Starting binder, a 92-residue minibinder: MKEERRERANEFIEEIKEEAKEILENADPKHKRALKFFKKDLIYLLKFFVEDLGDELDEDNYDELLELIEQFKEKINDDDDEEFDFFFRFLR
Target, Sigma-70 region 4 family from Planktothrix serta (possibly one domain of the protein): MWDEVESLLQPGQLAGNYRVKEPLIKASLYKNLGWAYFELDQNERAKQYLLCSIEESNDRAAPYCLLAQIQEEEGDNLGAKAAWQNCLNYDSKQSRTYKEPWVWPELEIWRVMAYAYLNRSSN

Computed backbone of the complex, before any changes:
Amino acid sequence: MWDEVESLLQPGQLAGNYRVKEPLIKASLYKNLGWAYFELDQNERAKQYLLCSIEESNDRAAPYCLLAQIQEEEGDNLGAKAAWQNCLNYDSKQSRTYKEPWVWPELEIWRVMAYAYLNRSSN
Amino acid sequence: MKEERRERANEFIEEIKEEAKEILENADPKHKRALKFFKKDLIYLLKFFVEDLGDELDEDNYDELLELIEQFKEKINDDDDEEFDFFFRFLR
């Protein structure tokens, strides 16, 4: 169910009714609201929406990857470490939703950031 | 149940419209990637809104979402018409 619904909400595989897909539609909208507010340096709003995204669907990589970046900026190293770990743990399904790998380069960049952070923290 | 679902959908759409306006007022072409993905979500929401609500669709909500999508497209100088068409093709 989760994998099938996730596929349907990604570009190129979207179909169906809002009512059936509401949690994943909300998760995507909240994640992109958080991303937009992070770009605008409105980090409290960004964080609030990223957490809303995670609440709607807690196994998508991107909101964790974005949350980790904010938590690093805030000096919340415990939170950032946990969020970066989840960024890596869940990203395999989102990285396969586009037919062409280069369509979502930000997710790949965020994975590199996660590895760099977690390797520093393990020392 | 039917009325509760409609009220919840309208509240969510109102929230998204308000946030979209706030982002648009503060956004800059350099924010291109985040704005592009958010715009795609607005298009997706509009399509599902039309399909799910049908005759109960609030014309003001439809018109406002459509205008916001156009404003985002102009703000980011969006040349991804291929992605826009691709996205709509798969919603149908």

Every structure and every binding outcome below came out of computation; nobody has tested any of these proteins at the bench.

The target's site is mostly helical, running from Glu22 to Leu40 with Arg45 and Tyr49 close by, and loops add Tyr98, Lys99, Pro101 and Trp104. It mixes greasy and aromatic surface (Ile25, Leu29, Leu33, Trp35, Tyr37) with charges of both signs. The binder met it with helices 1 and 2. In the starting model, binder Phe12, Ile23, Phe37, Phe38 and Phe48 covered the greasy parts, Asp41 hydrogen-bonded to the target's Ser28 and Asn32, and binder Glu22 and Arg33 formed salt bridges with the target's Arg45 and Glu106. "The template" means the best design so far, and each mutant was compared with it.

Mutant 1: K40D and Y44E

K40D and Y44E, both on binder helix 2, gave a mutant more likely to bind than the starting design, by the model, so it became the template. Lys40 had only grazed the target's Tyr98, and Asp40 had no lasting contact. Tyr44 had rested on the target's Leu9 and Leu14, while Glu44 just brushed Ile25. The pose also shifted, bringing binder Ile16 against Leu29 and Leu45 against Ile25. Those new greasy contacts may have helped, but the share of each mutation is unknown.

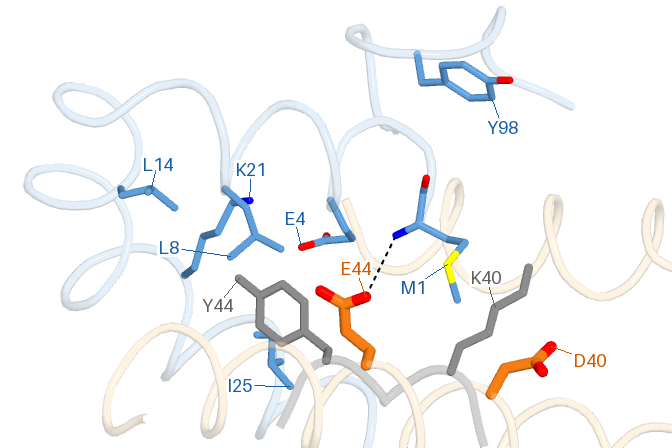
Close-up of K40D and Y44E, with the old side chains in gray, the new ones in orange and target residues including Ile25 and Tyr98 in blue. Throughout, dashed lines are the polar contacts of just the one model drawn; some don't hold up in repeat predictions, and the text doesn't count them.

Mutant 2: F84Y

F84Y, on binder helix 4, came out level with the template, which stayed as it was. Neither Phe84 nor Tyr84 held a steady contact with the target, though the pose moved somewhat. The mutation only adds a hydroxyl to an aromatic ring, and away from the interface that probably matters little.

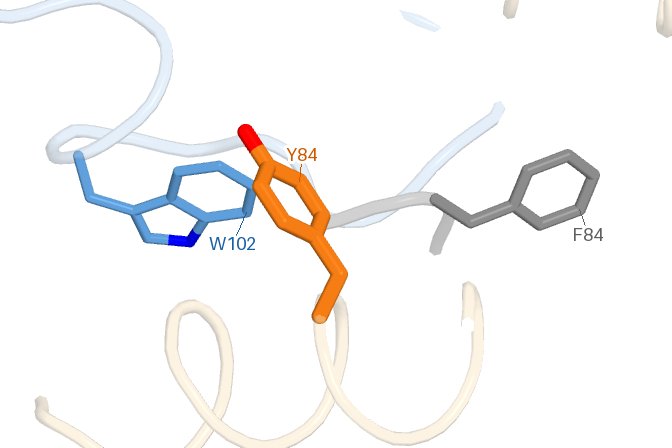
Close-up of F84Y, with the old binder laid onto the new pose and the target's Trp102 drawn.

Mutant 3: F86V

With F86V, also on helix 4, the prediction was again about the same, and the mutation was not kept. Phe86 had no steady target contact and neither did Val86. The pose shifted, but trimming an aromatic side chain to a small greasy one took nothing visible from the interface.

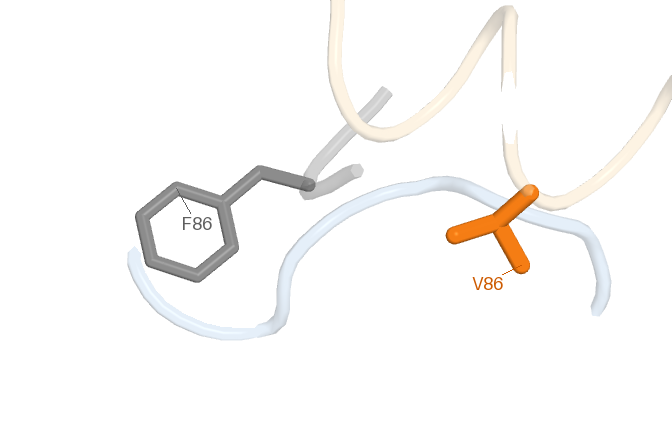
Close-up of F86V, with the old binder laid onto the new pose and no target residue near enough to draw.

Mutant 4: F86E, F87L and R92N

This mutant combined F86E and F87L on helix 4 with R92N in the loop at the binder's end. It was predicted to bind more tightly than the template and replaced it. None of the three positions had a steady target contact before or after. The pose shifted, and binder Glu15 gained a hydrogen bond to the target's Tyr30. That is a thin basis for an explanation: the contacts don't account for the gain, and the three mutations can't be separated.

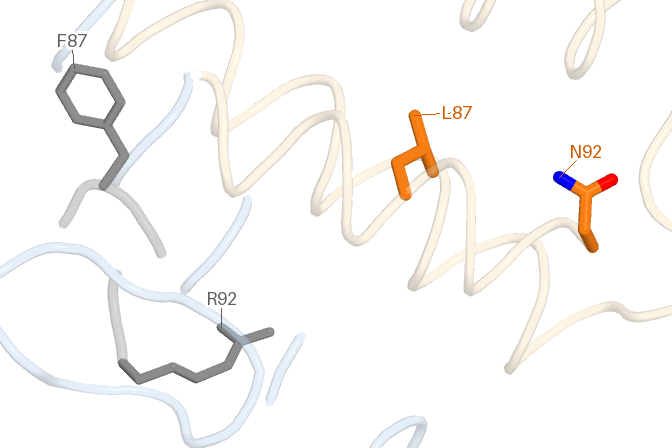
Close-up of F87L and R92N, with the old binder laid onto the new pose and no target residue near enough to draw.

Mutant 5: H31Y and F37S

H31Y, in the loop before helix 2, and F37S, on helix 2, made the mutant far less likely to bind, by the model, and the template stood. Tyr31 still lay against the target's Glu39, as His31 had. Phe37 had sat against Trp35 and Trp104. Ser37 kept Trp104 and hydrogen-bonded to Asn32, partly through its own backbone, but lost Trp35. Binder Arg5 also left Tyr18, and Ala34 left Ala36. A small polar side chain probably can't replace an aromatic ring between tryptophans, though H31Y was never tried alone.

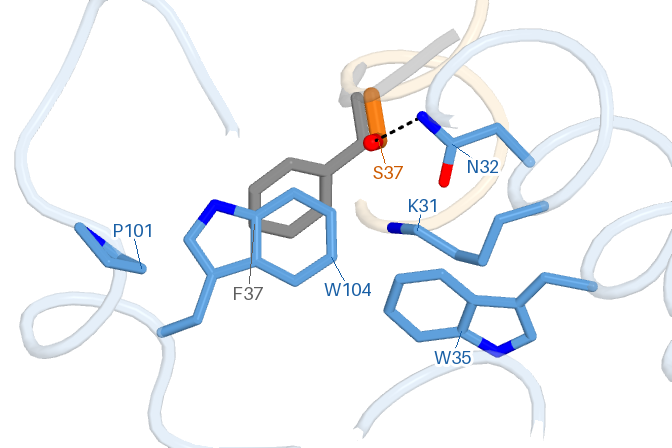
Close-up of F37S, with target residues Asn32, Trp35, Pro101 and Trp104 among those drawn.

Mutant 6: F12W and E22D

F12W and E22D, both on helix 1, left predicted binding about where it was, and neither was carried forward. Phe12 had covered the target's Lys26, Leu29 and Tyr30; Trp12 kept Lys26 but turned to Glu22 and Ile25. Binder Asp22 hydrogen-bonded to Tyr37 and formed a salt bridge with Arg45, where Glu22 had only rested on Tyr37. Against that, binder Glu15 lost its hydrogen bond to Tyr30 and Glu19 its contact with Leu33. Gains and losses may simply have cancelled.

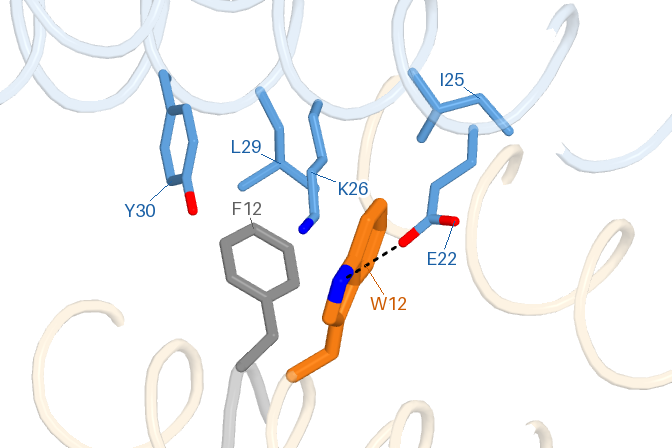
Close-up of F12W, with target residues Glu22, Ile25, Lys26, Leu29 and Tyr30 drawn.

Mutant 7: A27L and E51S

A27L, in the loop after helix 1, and E51S, on helix 2, made a mutant more likely to bind, by the model, and it became the new template. Ala27 had barely reached the target's Leu40, whereas Leu27 lay against Ala36, Glu39 and Leu40. Position 51 gave up only a faint touch on Ala15. As the pose shifted, binder Arg33 settled against Trp35, Pro105 and Glu106, while a few helix 1 contacts were lost. The larger greasy side chain at 27 is a plausible contributor, but the pair was not split.

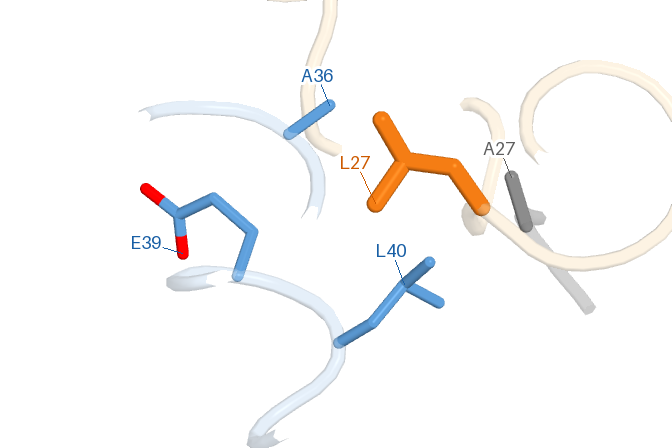
Close-up of A27L, with target residues Ala36, Glu39 and Leu40 drawn.

Mutant 8: E44Y

E44Y put an aromatic residue back at position 44 of helix 2 and was predicted to bind about as well as the template, which was kept. Glu44 had rested on the target's Thr97; Tyr44 lay against Tyr98 next door. One modest contact replaced another, which fits the flat result.

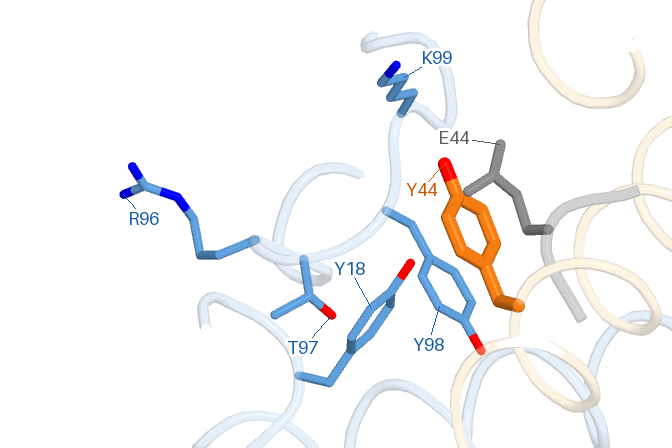
Close-up of E44Y, with target residues Thr97, Tyr98 and Lys99 among those drawn.

Mutant 9: A34L

A34L, a single mutation on helix 2, was predicted to bind more tightly and became the template. Ala34 had touched only the target's Trp35, while Leu34 reached Asn32, Trp35 and Ala36. There was a price: binder Leu27 let go of Ala36 and Glu39, and Arg33 of Trp35. Since nothing else was changed, the gain belongs to this mutation, most likely because a bigger greasy side chain covers more of that surface.

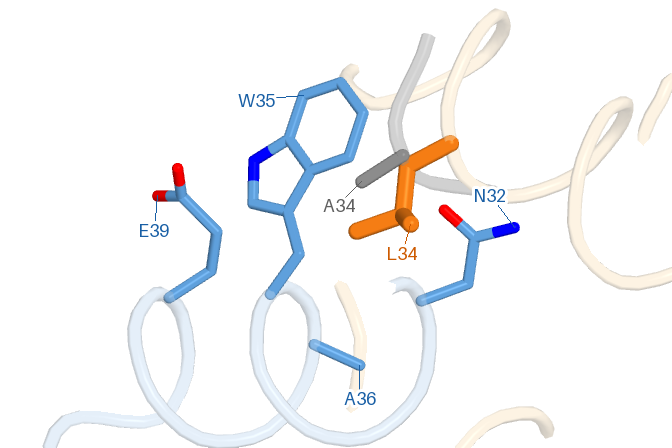
Close-up of A34L, with target residues Asn32, Trp35, Ala36 and Glu39 drawn.

Mutant 10: F12L, L34I and F48Q

F12L on helix 1, with L34I and F48Q on helix 2, was predicted to bind much more weakly, so the template held. Leu12 merely grazed Lys26, where Phe12 had also covered the target's Leu29 and Tyr30. Ile34 kept Trp35 and Ala36 but swapped Asn32 for Glu39. Gln48 still met Ile25, with Lys21 in place of Glu22. Losing aromatic cover at 12 and 48 is a reasonable suspect, though the three mutations can't be ranked.

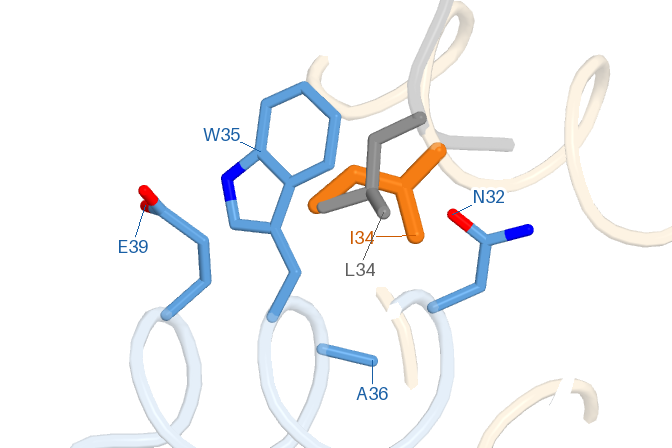
Close-up of L34I, with target residues Asn32, Trp35, Ala36 and Glu39 drawn.

Mutant 11: E22D and E44L

E22D on helix 1 with E44L on helix 2 came out far less likely to bind, by the model, and was dropped. In the template, Glu22 lay against the target's Tyr37, and Glu44 against Ile25 and Tyr98. The mutant's complex was never placed with confidence, so its contacts can't be read. E22D had been tolerated beside F12W in an earlier template, and position 44 had accepted Tyr. The cause stays open.

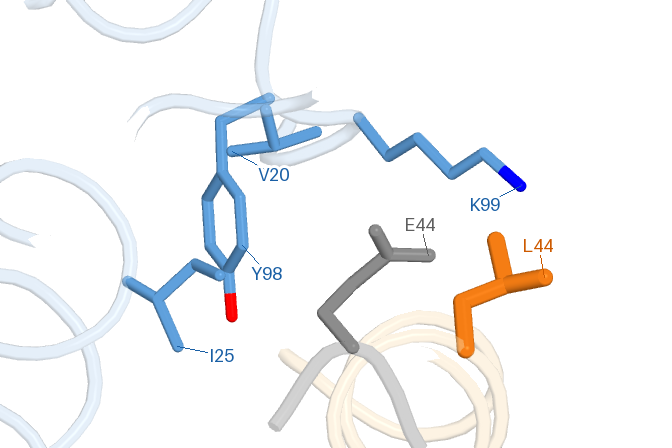
Close-up of E44L, with the variant laid onto the earlier design's pose and target residues Val20, Ile25, Tyr98 and Lys99 drawn.

Mutant 12: L34N

L34N on helix 2 was about as likely to bind as the template, by the model, and was not adopted. Leu34 had covered the target's Asn32, Trp35 and Ala36. Asn34 still lay against Trp35 and Ala36, and its side chain hydrogen-bonded to the backbone of Asn32 and Ala36. Those polar bonds may have made up for the lost greasy contact.

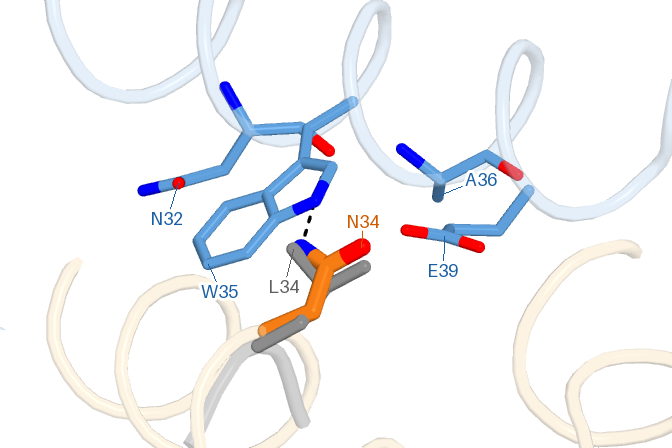
Close-up of L34N, with target residues Asn32, Trp35, Ala36 and Glu39 drawn.

Mutant 13: I23N and L42H

I23N on helix 1 and L42H on helix 2 made predicted binding much weaker, and the template was unchanged. Ile23 had rested on the target's Ala36, and Leu42 had only skimmed Leu29. Again the model could not settle on a pose. Both mutations put a polar side chain where a greasy one had been, which may be the trouble, but nothing separates them.

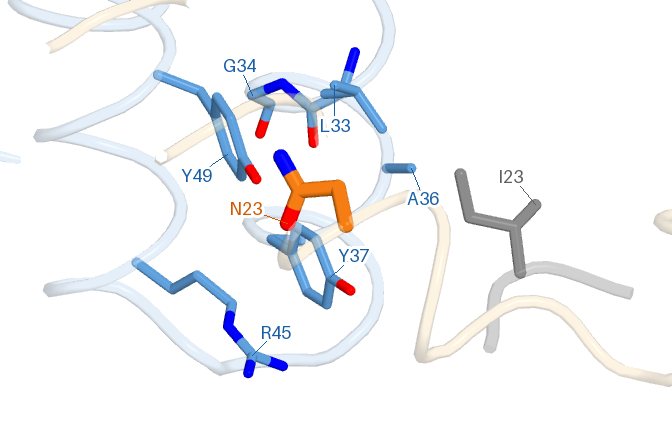
Close-up of I23N, with the variant laid onto the earlier design's pose and target residues Leu33, Ala36 and Tyr37 among those drawn.

Mutant 14: E19R

E19R, on helix 1, reversed a charge yet left predicted binding level with the template, which stayed. Glu19 had lain against the target's Leu33, Tyr37 and Tyr49, with hydrogen bonds to both tyrosines. Arg19 kept all three neighbors and the bond to Tyr49, but came close to Arg45, a like charge. Binder Glu22 now formed a salt bridge with Arg45 and a hydrogen bond to Tyr37, which may have offset the repulsion.

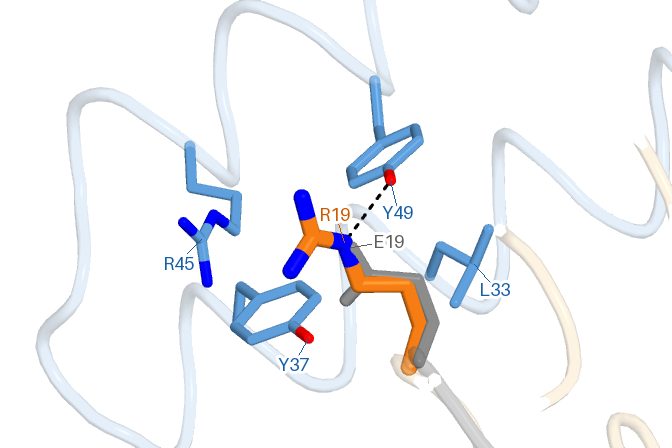
Close-up of E19R, with target residues Leu33, Tyr37, Arg45 and Tyr49 drawn.

Mutant 15: I16R, D41H and F48R

I16R on helix 1, with D41H and F48R on helix 2, was far less likely to bind, by the model, and the template remained. Ile16 had touched the target's Leu29, and Phe48 had covered Glu22 and Ile25. Asp41 had hydrogen-bonded to Ser28, Asn32, Tyr98 and the backbone of Leu29. In the mutant the binder sat differently, and none of the three positions kept a steady contact. Swapping two greasy side chains for charged ones probably hurt, but the blame can't be divided.

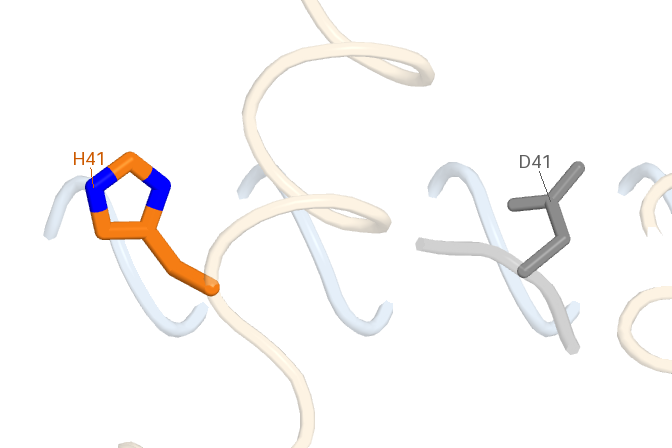
Close-up of D41H, with the old binder laid onto the new pose and no target residue near enough to draw.

Mutant 16: L45N

L45N, on helix 2, made no real difference to predicted binding and was not kept. Leu45 and Asn45 both rested on the target's Ile25, and only binder Glu44's contact with that residue disappeared. With the main contact preserved, a flat result is unsurprising.

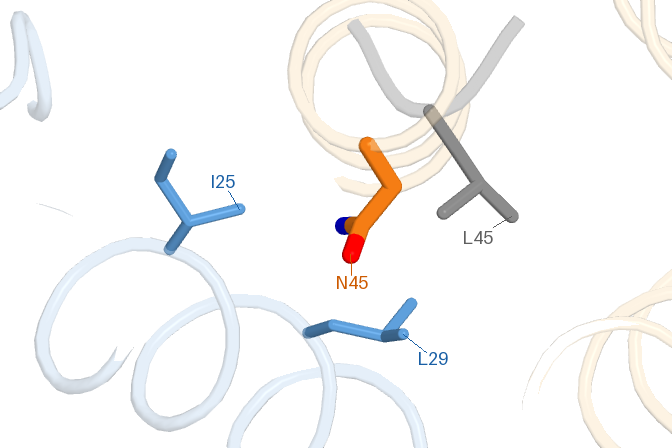
Close-up of L45N, with target residues Ile25 and Leu29 drawn.

The best design

The best design was therefore the template set by A34L, which also carried K40D, Y44E, F86E, F87L, R92N, A27L and E51S. By the model it was far more likely to bind than the starting binder, with a confident interface.

Final binder: MKEERRERANEFIEEIKEEAKEILENLDPKHKRLLKFFKDDLIELLKFFVSDLGDELDEDNYDELLELIEQFKEKINDDDDEEFDELFRFLN

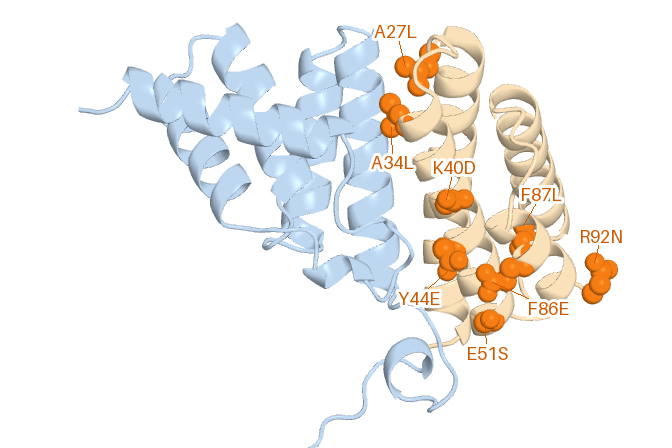
The whole final complex, with the target in pale blue, the binder in pale orange and the side chains that differ from the start as orange spheres.

What this target wants from a binder

The predictions favored two helices that lay greasy and aromatic side chains along the target's helical face, with polar groups at chosen points. Position 34 gave the clearest lesson: Leu beat Ala when changed alone, and Asn matched Leu while bonding to the target's backbone. Leu at 27 is a sensible choice near Leu40, though it arrived together with E51S.

Aromatic residues looked valuable at 12, 37 and 48. Trp stood in for Phe at 12, while F37S, F12L and both polar replacements of Phe48 appeared only in mutants that fell badly, always with other mutations. Ile at 16 and 23 deserves the same guarded respect. Asp41, with its several hydrogen bonds around Ser28, Asn32 and Tyr98, is best left alone, as is Arg33, which pairs with the target's Glu106 and was never varied.

Some positions were forgiving. Glu or Arg served at 19, Leu or Asn at 45, and Glu or Tyr at 44. Glu22 is the safer choice at 22, since Asp gave mixed results in different company. On helix 4, Glu86 formed a salt bridge with the target's Lys99 in the final model, but its own contribution was never isolated.

What to avoid, on these predictions, is stripping greasy or aromatic cover from the middle of the interface, especially at several positions at once. Like charges near Lys26, Arg45 and Lys99 are also worth watching: binder Lys47 still sits close to Lys99, and no replacement was tried there.